# Editing a minibinder against a DNA glycosylase

How does a small protein grip a surface that mixes acidic side chains, exposed hydrophobic groups and glycines with no side chain at all? Carboxylates need polar partners as water is displaced, while the greasy and flat stretches need a close fit. This site on a DNA-3-methyladenine glycosylase 2 family protein from Promicromonospora posed both problems at once.

Target sequence: MSDAPAVTPTPTWGEVFPWFREVMAEDDAWYVGQVDSKTDIGIARLADAAVTRLKSLPVGRLFPAVRRVERLDELTWPKHRLLNALHRGGCFTGDDLSYMVIAEMLSWESVGPVIVKQILEVVALEEIRASTTR

Starting binder: PSPLEALAERLRAALRRARVRNPENIRVEEEGGLVVFELTDGDKVYRVYLALSGGEPAAQQIARVPDERLDRIAHRIKFRQQ

A model of the two together, with the target as the first chain:
Amino acid sequence: MSDAPAVTPTPTWGEVFPWFREVMAEDDAWYVGQVDSKTDIGIARLADAAVTRLKSLPVGRLFPAVRRVERLDELTWPKHRLLNALHRGGCFTGDDLSYMVIAEMLSWESVGPVIVKQILEVVALEEIRASTTR
Amino acid sequence: PSPLEALAERLRAALRRARVRNPENIRVEEEGGLVVFELTDGDKVYRVYLALSGGEPAAQQIARVPDERLDRIAHRIKFRQQ
Repeated sequence: MSDAPAVTPTPTWGEVFPWFREVMAEDDAWYVGQVDSKTDIGIARLADAAVTRLKSLPVGRLFPAVRRVERLDELTWPKHRLLNALHRGGCFTGDDLSYMVIAEMLSWESVGPVIVKQILEVVALEEIRASTTR
Repeated sequence: PSPLEALAERLRAALRRARVRNPENIRVEEEGGLVVFELTDGDKVYRVYLALSGGEPAAQQIARVPDERLDRIAHRIKFRQQ
């Protein structure tokens, strides 16, 4: 009866980042929220969890869309020093970054958790973008 | 030799192919689901990590690391030395 255009729901944090449920408390409220709501807060939470609790994993395990980025300079970097840190670490393509263990970036000279979290926020935004433009 | 010792020797070959400085100074350890490569070159230390999955014994995964991945690791170290 109704062929009115269906409102396609924006994906939830849990749909885009399935691992998020495993690292957050069992309170499910956050991961059922939509990724276009409180996006800055959500990506900051994801990046913090990745750095503090999942740093033994490669970036592409948490953010698989990054490997399809041909060159990292194609992403929008809020600070040049983030991309520069990746370049100094020998990381130039999304494929390079997808294999990068988070703990390795934390071991780079002059690179601490703040820089790595900010890098991962850019990567998380790319994951959201890829999930909403498919 | 153990799978980790064999991996270290294969990595040394990859480091030589990439013309990394001091390829004989590479150390390889496995800890907590990670293989940790550490190359000492003078006063510089280069650490590279390879993640293992939790669903398979570490030794089997280490034995199956492809040469392509070792060459990528060597290239990353070479770049950081320049």

All structures and binding effects described here were inferred by computation, not observed in experiments.

The 82-residue binder met the target mainly through its third strand and third helix. The strand lay along target P58, V101, A103 and E104, while the helix reached target D95, Y99, W108 and the stretch from H87 to F92. Each mutant was made from, and compared with, the best design so far, called the template.

## V48R

Binder V48, on strand 3, packed against target E104. Replacing it with arginine was computed to be strongly unfavorable, and no reliable bound pose emerged. Arginine looks like a natural partner for glutamate, but a long, charged side chain may have been hard to accommodate in this spot.

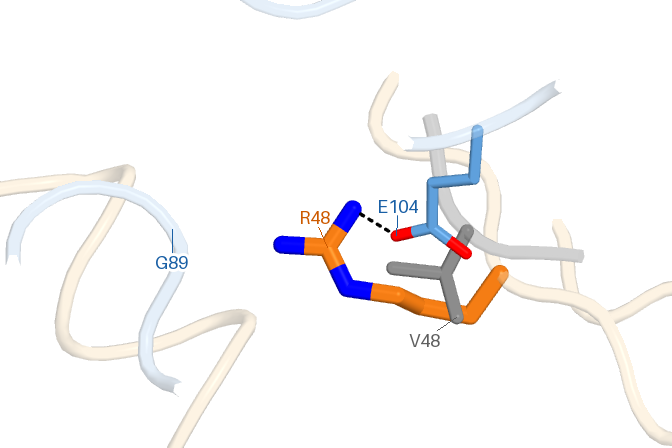
V48R near target G89 and E104, with the old side chain in gray, the new one in orange and target residues in blue. Throughout, dashed lines are the polar contacts of just the one model drawn; the description keeps to bonds found in a majority of the models.

## L50M, R72L and R76K

On helix 3, R72 formed a salt bridge with target D95, while R76 bridged to target E104 and rested on G89 and M100. Binder L50 had no lasting contact. Together, the edits were computed to be very unfavorable.

L72 lost touch with the target, K76 kept the salt bridge but not the packing, and M50 only grazed target V101. The losses on the helix were plausible causes, though no edit could be singled out.

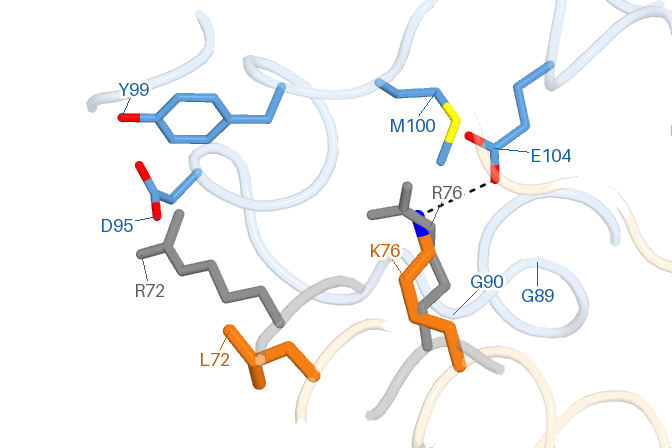
R76K and R72L with target G89, G90, D95, Y99, M100 and E104.

## V48Y, L50W and R72H

This mutant put rings in place of V48, which touched target E104, L50, which had no regular partner, and R72, which paired with target D95. It was computed to be unfavorable by a wide margin, and its placement on the target was uncertain. Bulk on the strand or the loss of a dependable positive charge could have been responsible.

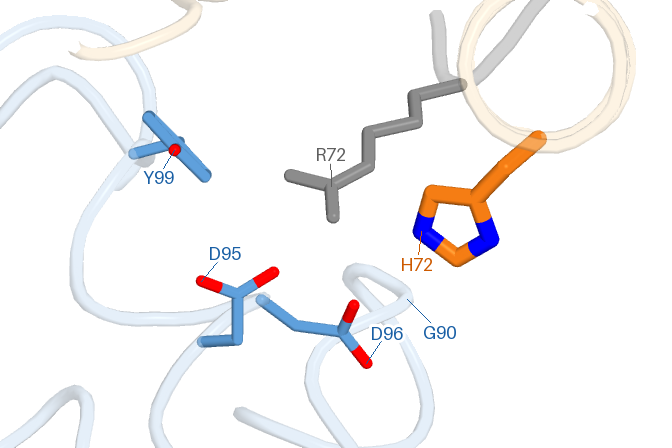
R72H with target G90, D95, D96 and Y99.

## L34M, A51R and R72E

Binder L34, on strand 2, lay against target S56 and V101. A51 sat on target P58, and R72 paired with D95. The combination was computed to be highly unfavorable and gave no trustworthy pose. Glutamate might have repelled target D95, and arginine might have crowded P58, but the effects could not be separated.

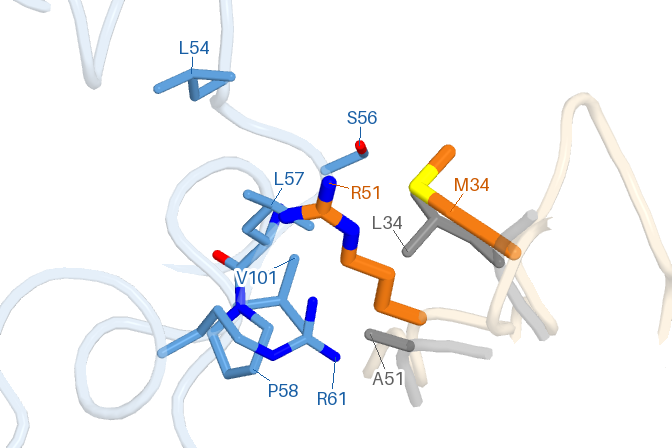
A51R and L34M laid onto the template's pose, near target S56, P58, R61 and V101.

## R47S, L50M and R76H

Binder R47 brushed target E104 and S107, L50 made no consistent contact, and R76 combined packing with its bridge to target E104. Changing all three was computed to be strongly unfavorable, leaving the binding mode unresolved. Histidine is shorter than arginine and usually neutral, so losing that bridge was one possible explanation.

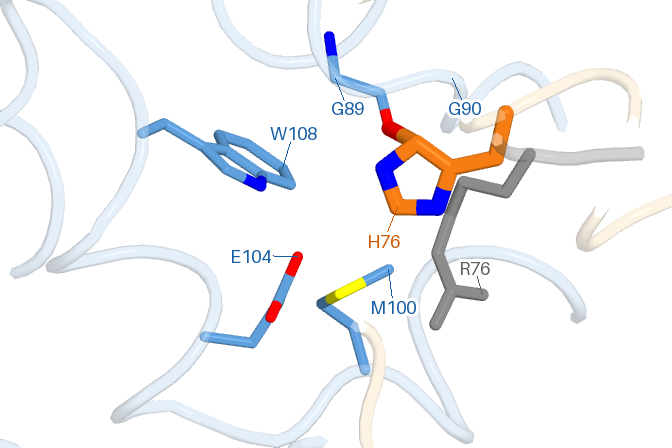
R76H with target G89, G90, M100, E104 and W108.

## L50I

Here L50, the strand residue without a steady partner, became isoleucine. The edit was computed to be roughly neutral and was not kept. I50 skimmed target V101, and binder R76 picked up packing on target G90. This position apparently tolerated a similar hydrophobic side chain.

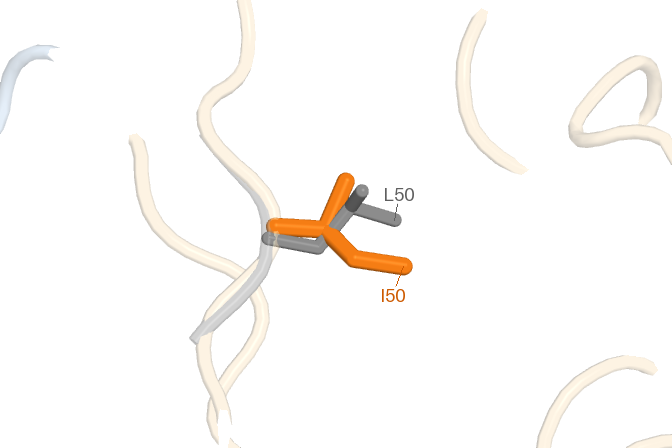
L50I, with no target residue close enough to be drawn.

## R80T

R80, near the end of helix 3, packed on target G89 and W108. Shortening it to threonine was computed to be very unfavorable.

T80 still met target G89 but no longer reached W108. Elsewhere, binder Y49 lost target A103, while R76 gained target G90. Arginine can lay its long chain and flat, charged tip against a tryptophan, and threonine probably lacked the reach to substitute.

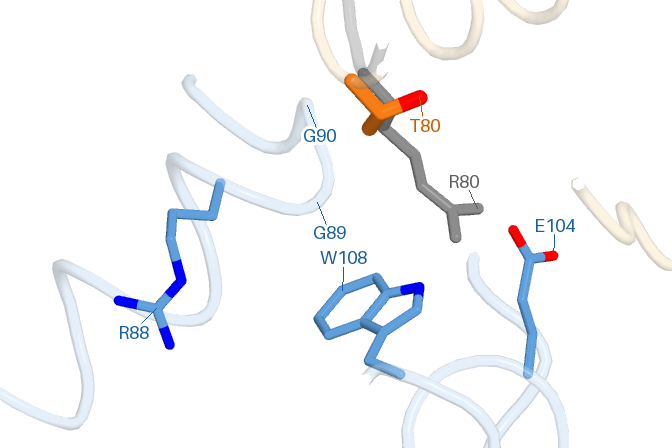
R80T with target R88, G89, G90, E104 and W108.

## A51I

The methyl group of binder A51 rested on target P58. Isoleucine in its place was computed to be heavily unfavorable, with no convincing docked arrangement. The proline ring likely left too little room for a branched side chain. A51R had appeared in another mutant without a reliable pose, consistent with that reading.

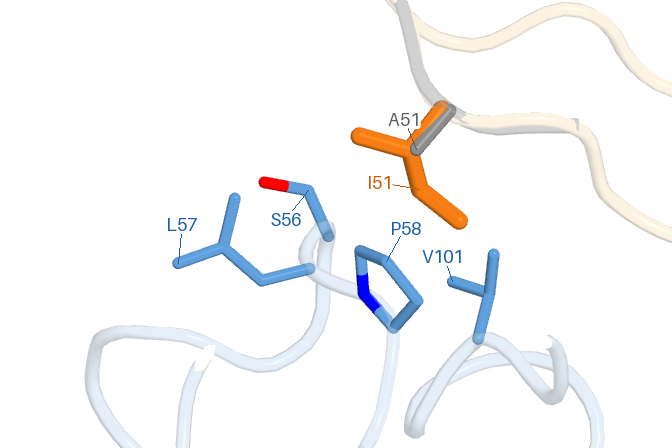
A51I laid onto the template's pose, beside target S56, L57, P58 and V101.

## R69Q

R69, on helix 3, leaned on target Y99. Glutamine was computed to make little difference, so the template stayed. Q69 made only glancing contact with the ring, which suggested that neither this packing nor the positive charge contributed much.

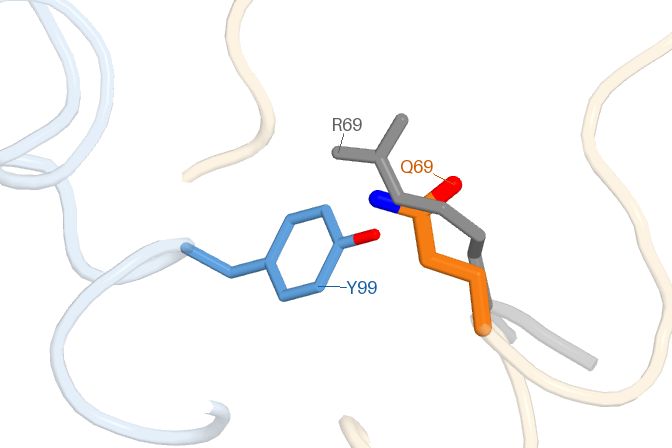
R69Q beside target Y99.

## R47M, Y49S and R80L

Binder Y49 packed on target V101, A103 and E104 and made a backbone hydrogen bond to E104. R47 lightly touched target E104 and S107, and R80 lay on G89 and W108. The triple mutant was computed to be strongly unfavorable and could not be placed with confidence. It removed both a broad aromatic surface and the arginine that reached target W108, either of which might have mattered.

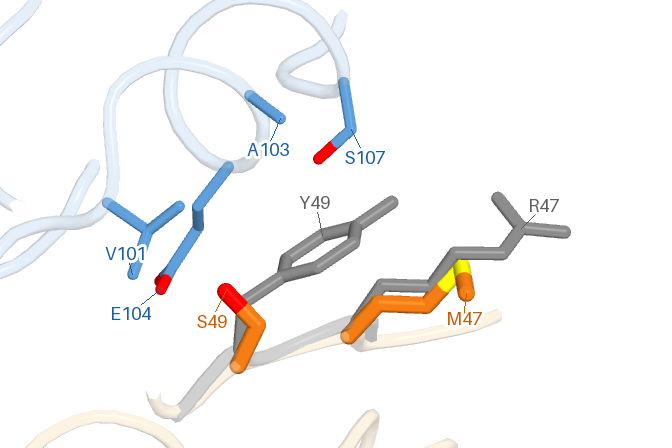
Y49S and R47M laid onto the template's pose, near target V101, A103, E104 and S107.

## Y49H

This edit exchanged the tyrosine covering target V101, A103 and E104 for histidine. It was computed to be unfavorable. H49 retained those partners and the backbone hydrogen bond, so the contacts did not explain the drop. A smaller, more polar ring may have covered the hydrophobic patch less well.

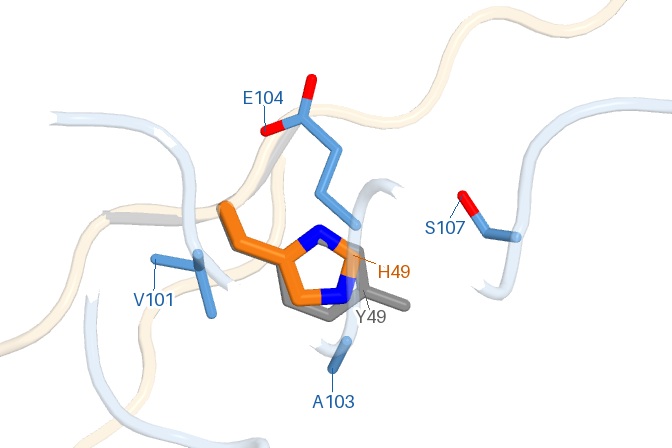
Y49H with target V101, A103, E104 and S107.

## L34M

L34, which touched target S56 and V101, was now changed to methionine on its own. The edit was computed to be favorable, and the mutant became the template.

M34 packed on target S56 but gave up V101, so no added contact accounted for the gain. Its flexible, unbranched chain may have fitted more comfortably. The result also pointed toward A51R, R72E or both as the trouble in the earlier mutant containing L34M.

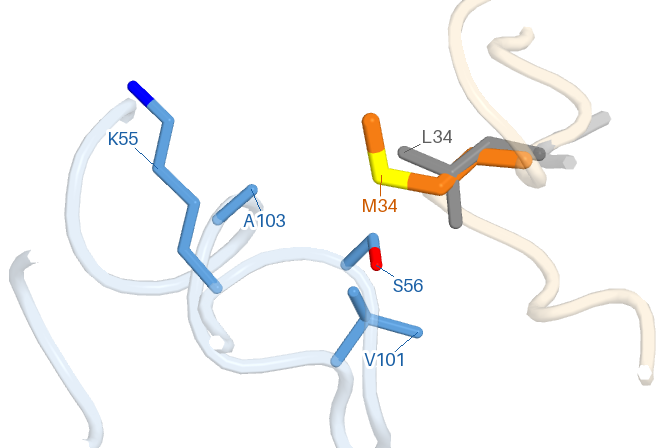
L34M with target K55, S56, V101 and A103.

## Y49I, S53D and F79A

In the new template, Y49 still covered target V101, A103 and E104, and F79 on helix 3 packed on target R88, G90 and F92. Binder S53 sat in a loop without a steady contact. These edits were computed to be very unfavorable.

I49 kept the tyrosine's partners, D53 found none, and A79 barely reached target G90. Glycine exposes backbone that a flat ring can lie against, so losing phenylalanine was plausibly costly, although that edit was not isolated.

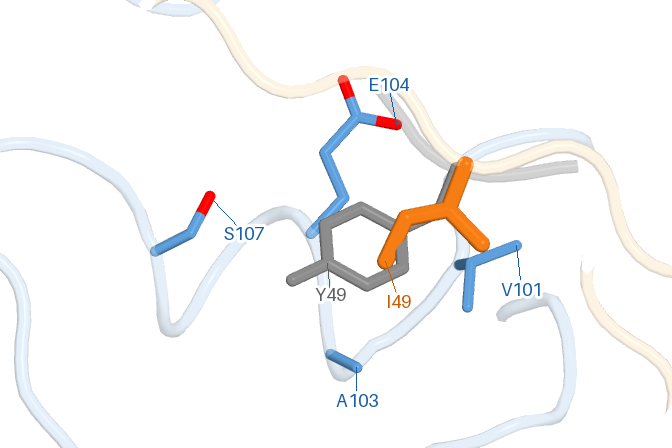
Y49I in the triple mutant, with target V101, A103, E104 and S107.

## N22V, G33D and V48L

Two edits fell in binder loops, where N22 had no stable contact and G33 grazed target S56. The third replaced V48, which packed on target E104. The set was computed to be strongly favorable, and all three edits entered the template.

V22 still had no partner, D33 still grazed target S56, and L48 packed on E104. Binder R72 lost a salt bridge to target D96. These contacts offered no clear explanation. Leucine may have fitted the glutamate's hydrocarbon stem better than valine, without arginine's charge or tyrosine's bulk, but the loop edits could equally have contributed.

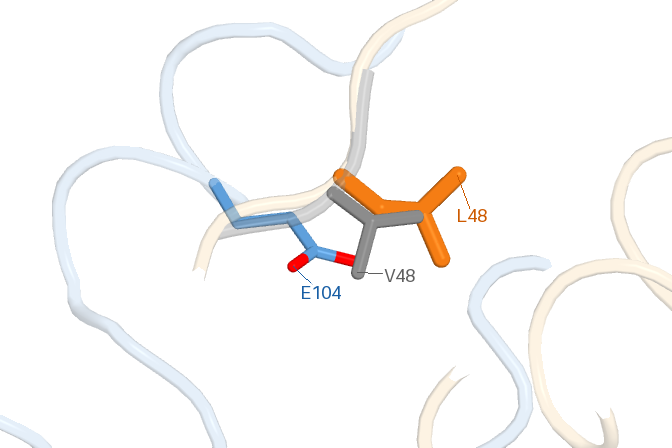
V48L beside target E104.

## Y49I

The tyrosine lying across target V101, A103 and E104 became isoleucine, this time with no accompanying edit. That was computed to be highly unfavorable.

The same packing partners and backbone hydrogen bond remained. Taken with Y49H, this suggested that neither a ring nor hydrophobicity alone was enough, and that tyrosine's broad aromatic face mattered. Y49I could therefore have explained much of the loss seen alongside S53D and F79A.

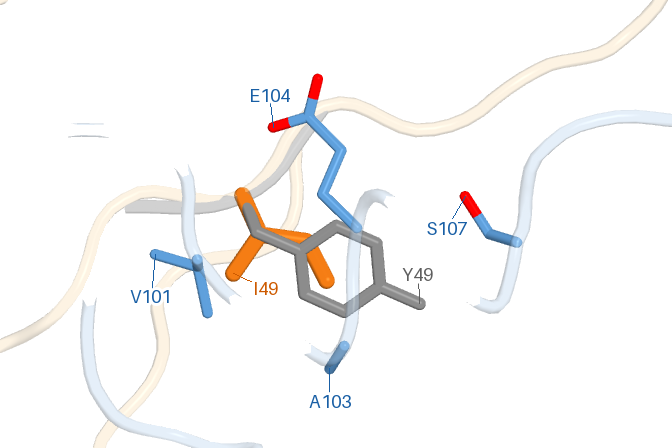
Y49I alone, with target V101, A103, E104 and S107.

## R47K

Binder R47 only skirted target E104 and S107. Lysine was computed to be about equivalent and was not adopted. It preserved the charge and the same faint contacts, as might be expected at the rim of an interface.

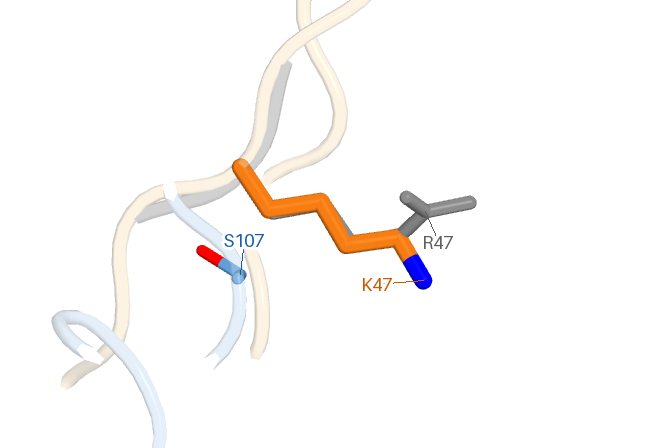
R47K beside target S107.

## P1S

The binder's first residue, a proline, had no steady contact with the target. Swapping it for serine was computed to be essentially neutral, and the template was unchanged. S1 also lacked a partner, which probably explained the indifference.

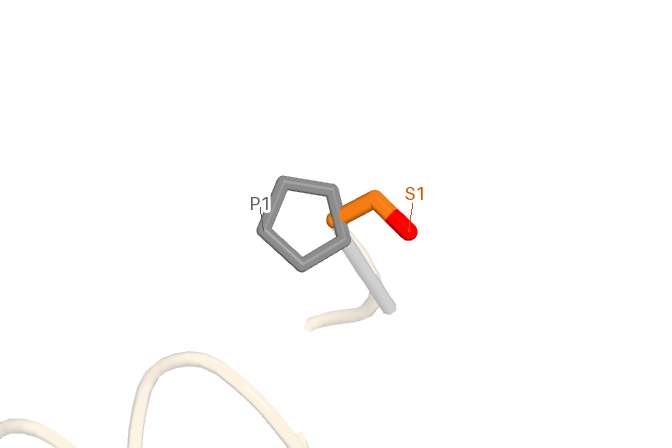
P1S, with no target residue near enough to be shown.

## What this target wants from a binder

The best design carried N22V, G33D, L34M and V48L. It was computed to be far more favorable than the start, with a confidently predicted interface.

Final binder: PSPLEALAERLRAALRRARVRVPENIRVEEEGDMVVFELTDGDKVYRLYLALSGGEPAAQQIARVPDERLDRIAHRIKFRQQ

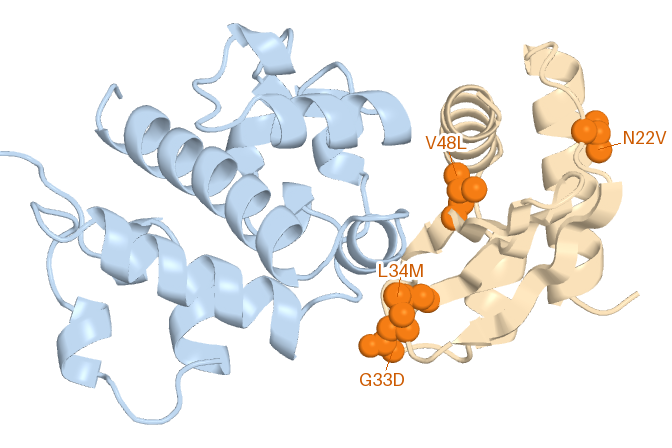
The final complex, with the target in pale blue, the binder in pale orange and side chains that differ from the start as orange spheres.

The predictions favored a strand with tyrosine at binder position 49, covering target V101, A103 and E104 and hydrogen bonding to E104 through its backbone. They also favored methionine at 34 against target S56 and a small residue at 51. Leucine at 48 suited target E104, though it was tested only alongside the loop edits.

On the helix, the modelled interface used R72 to pair with target D95 and pack on Y99, R76 to pair with target E104 and pack on M100, and F79 to cover target G90 and F92. Evidence for keeping these came from their contacts and from combined edits. Arginine was also preferred over threonine at 80, although its early contact with target W108 was not prominent in the final model.

The predictions argued against arginine at 48, histidine or isoleucine at 49, bulk at 51, and shortening R80. Binder positions 1, 47, 50 and 69 each tolerated a substitution with little computed change.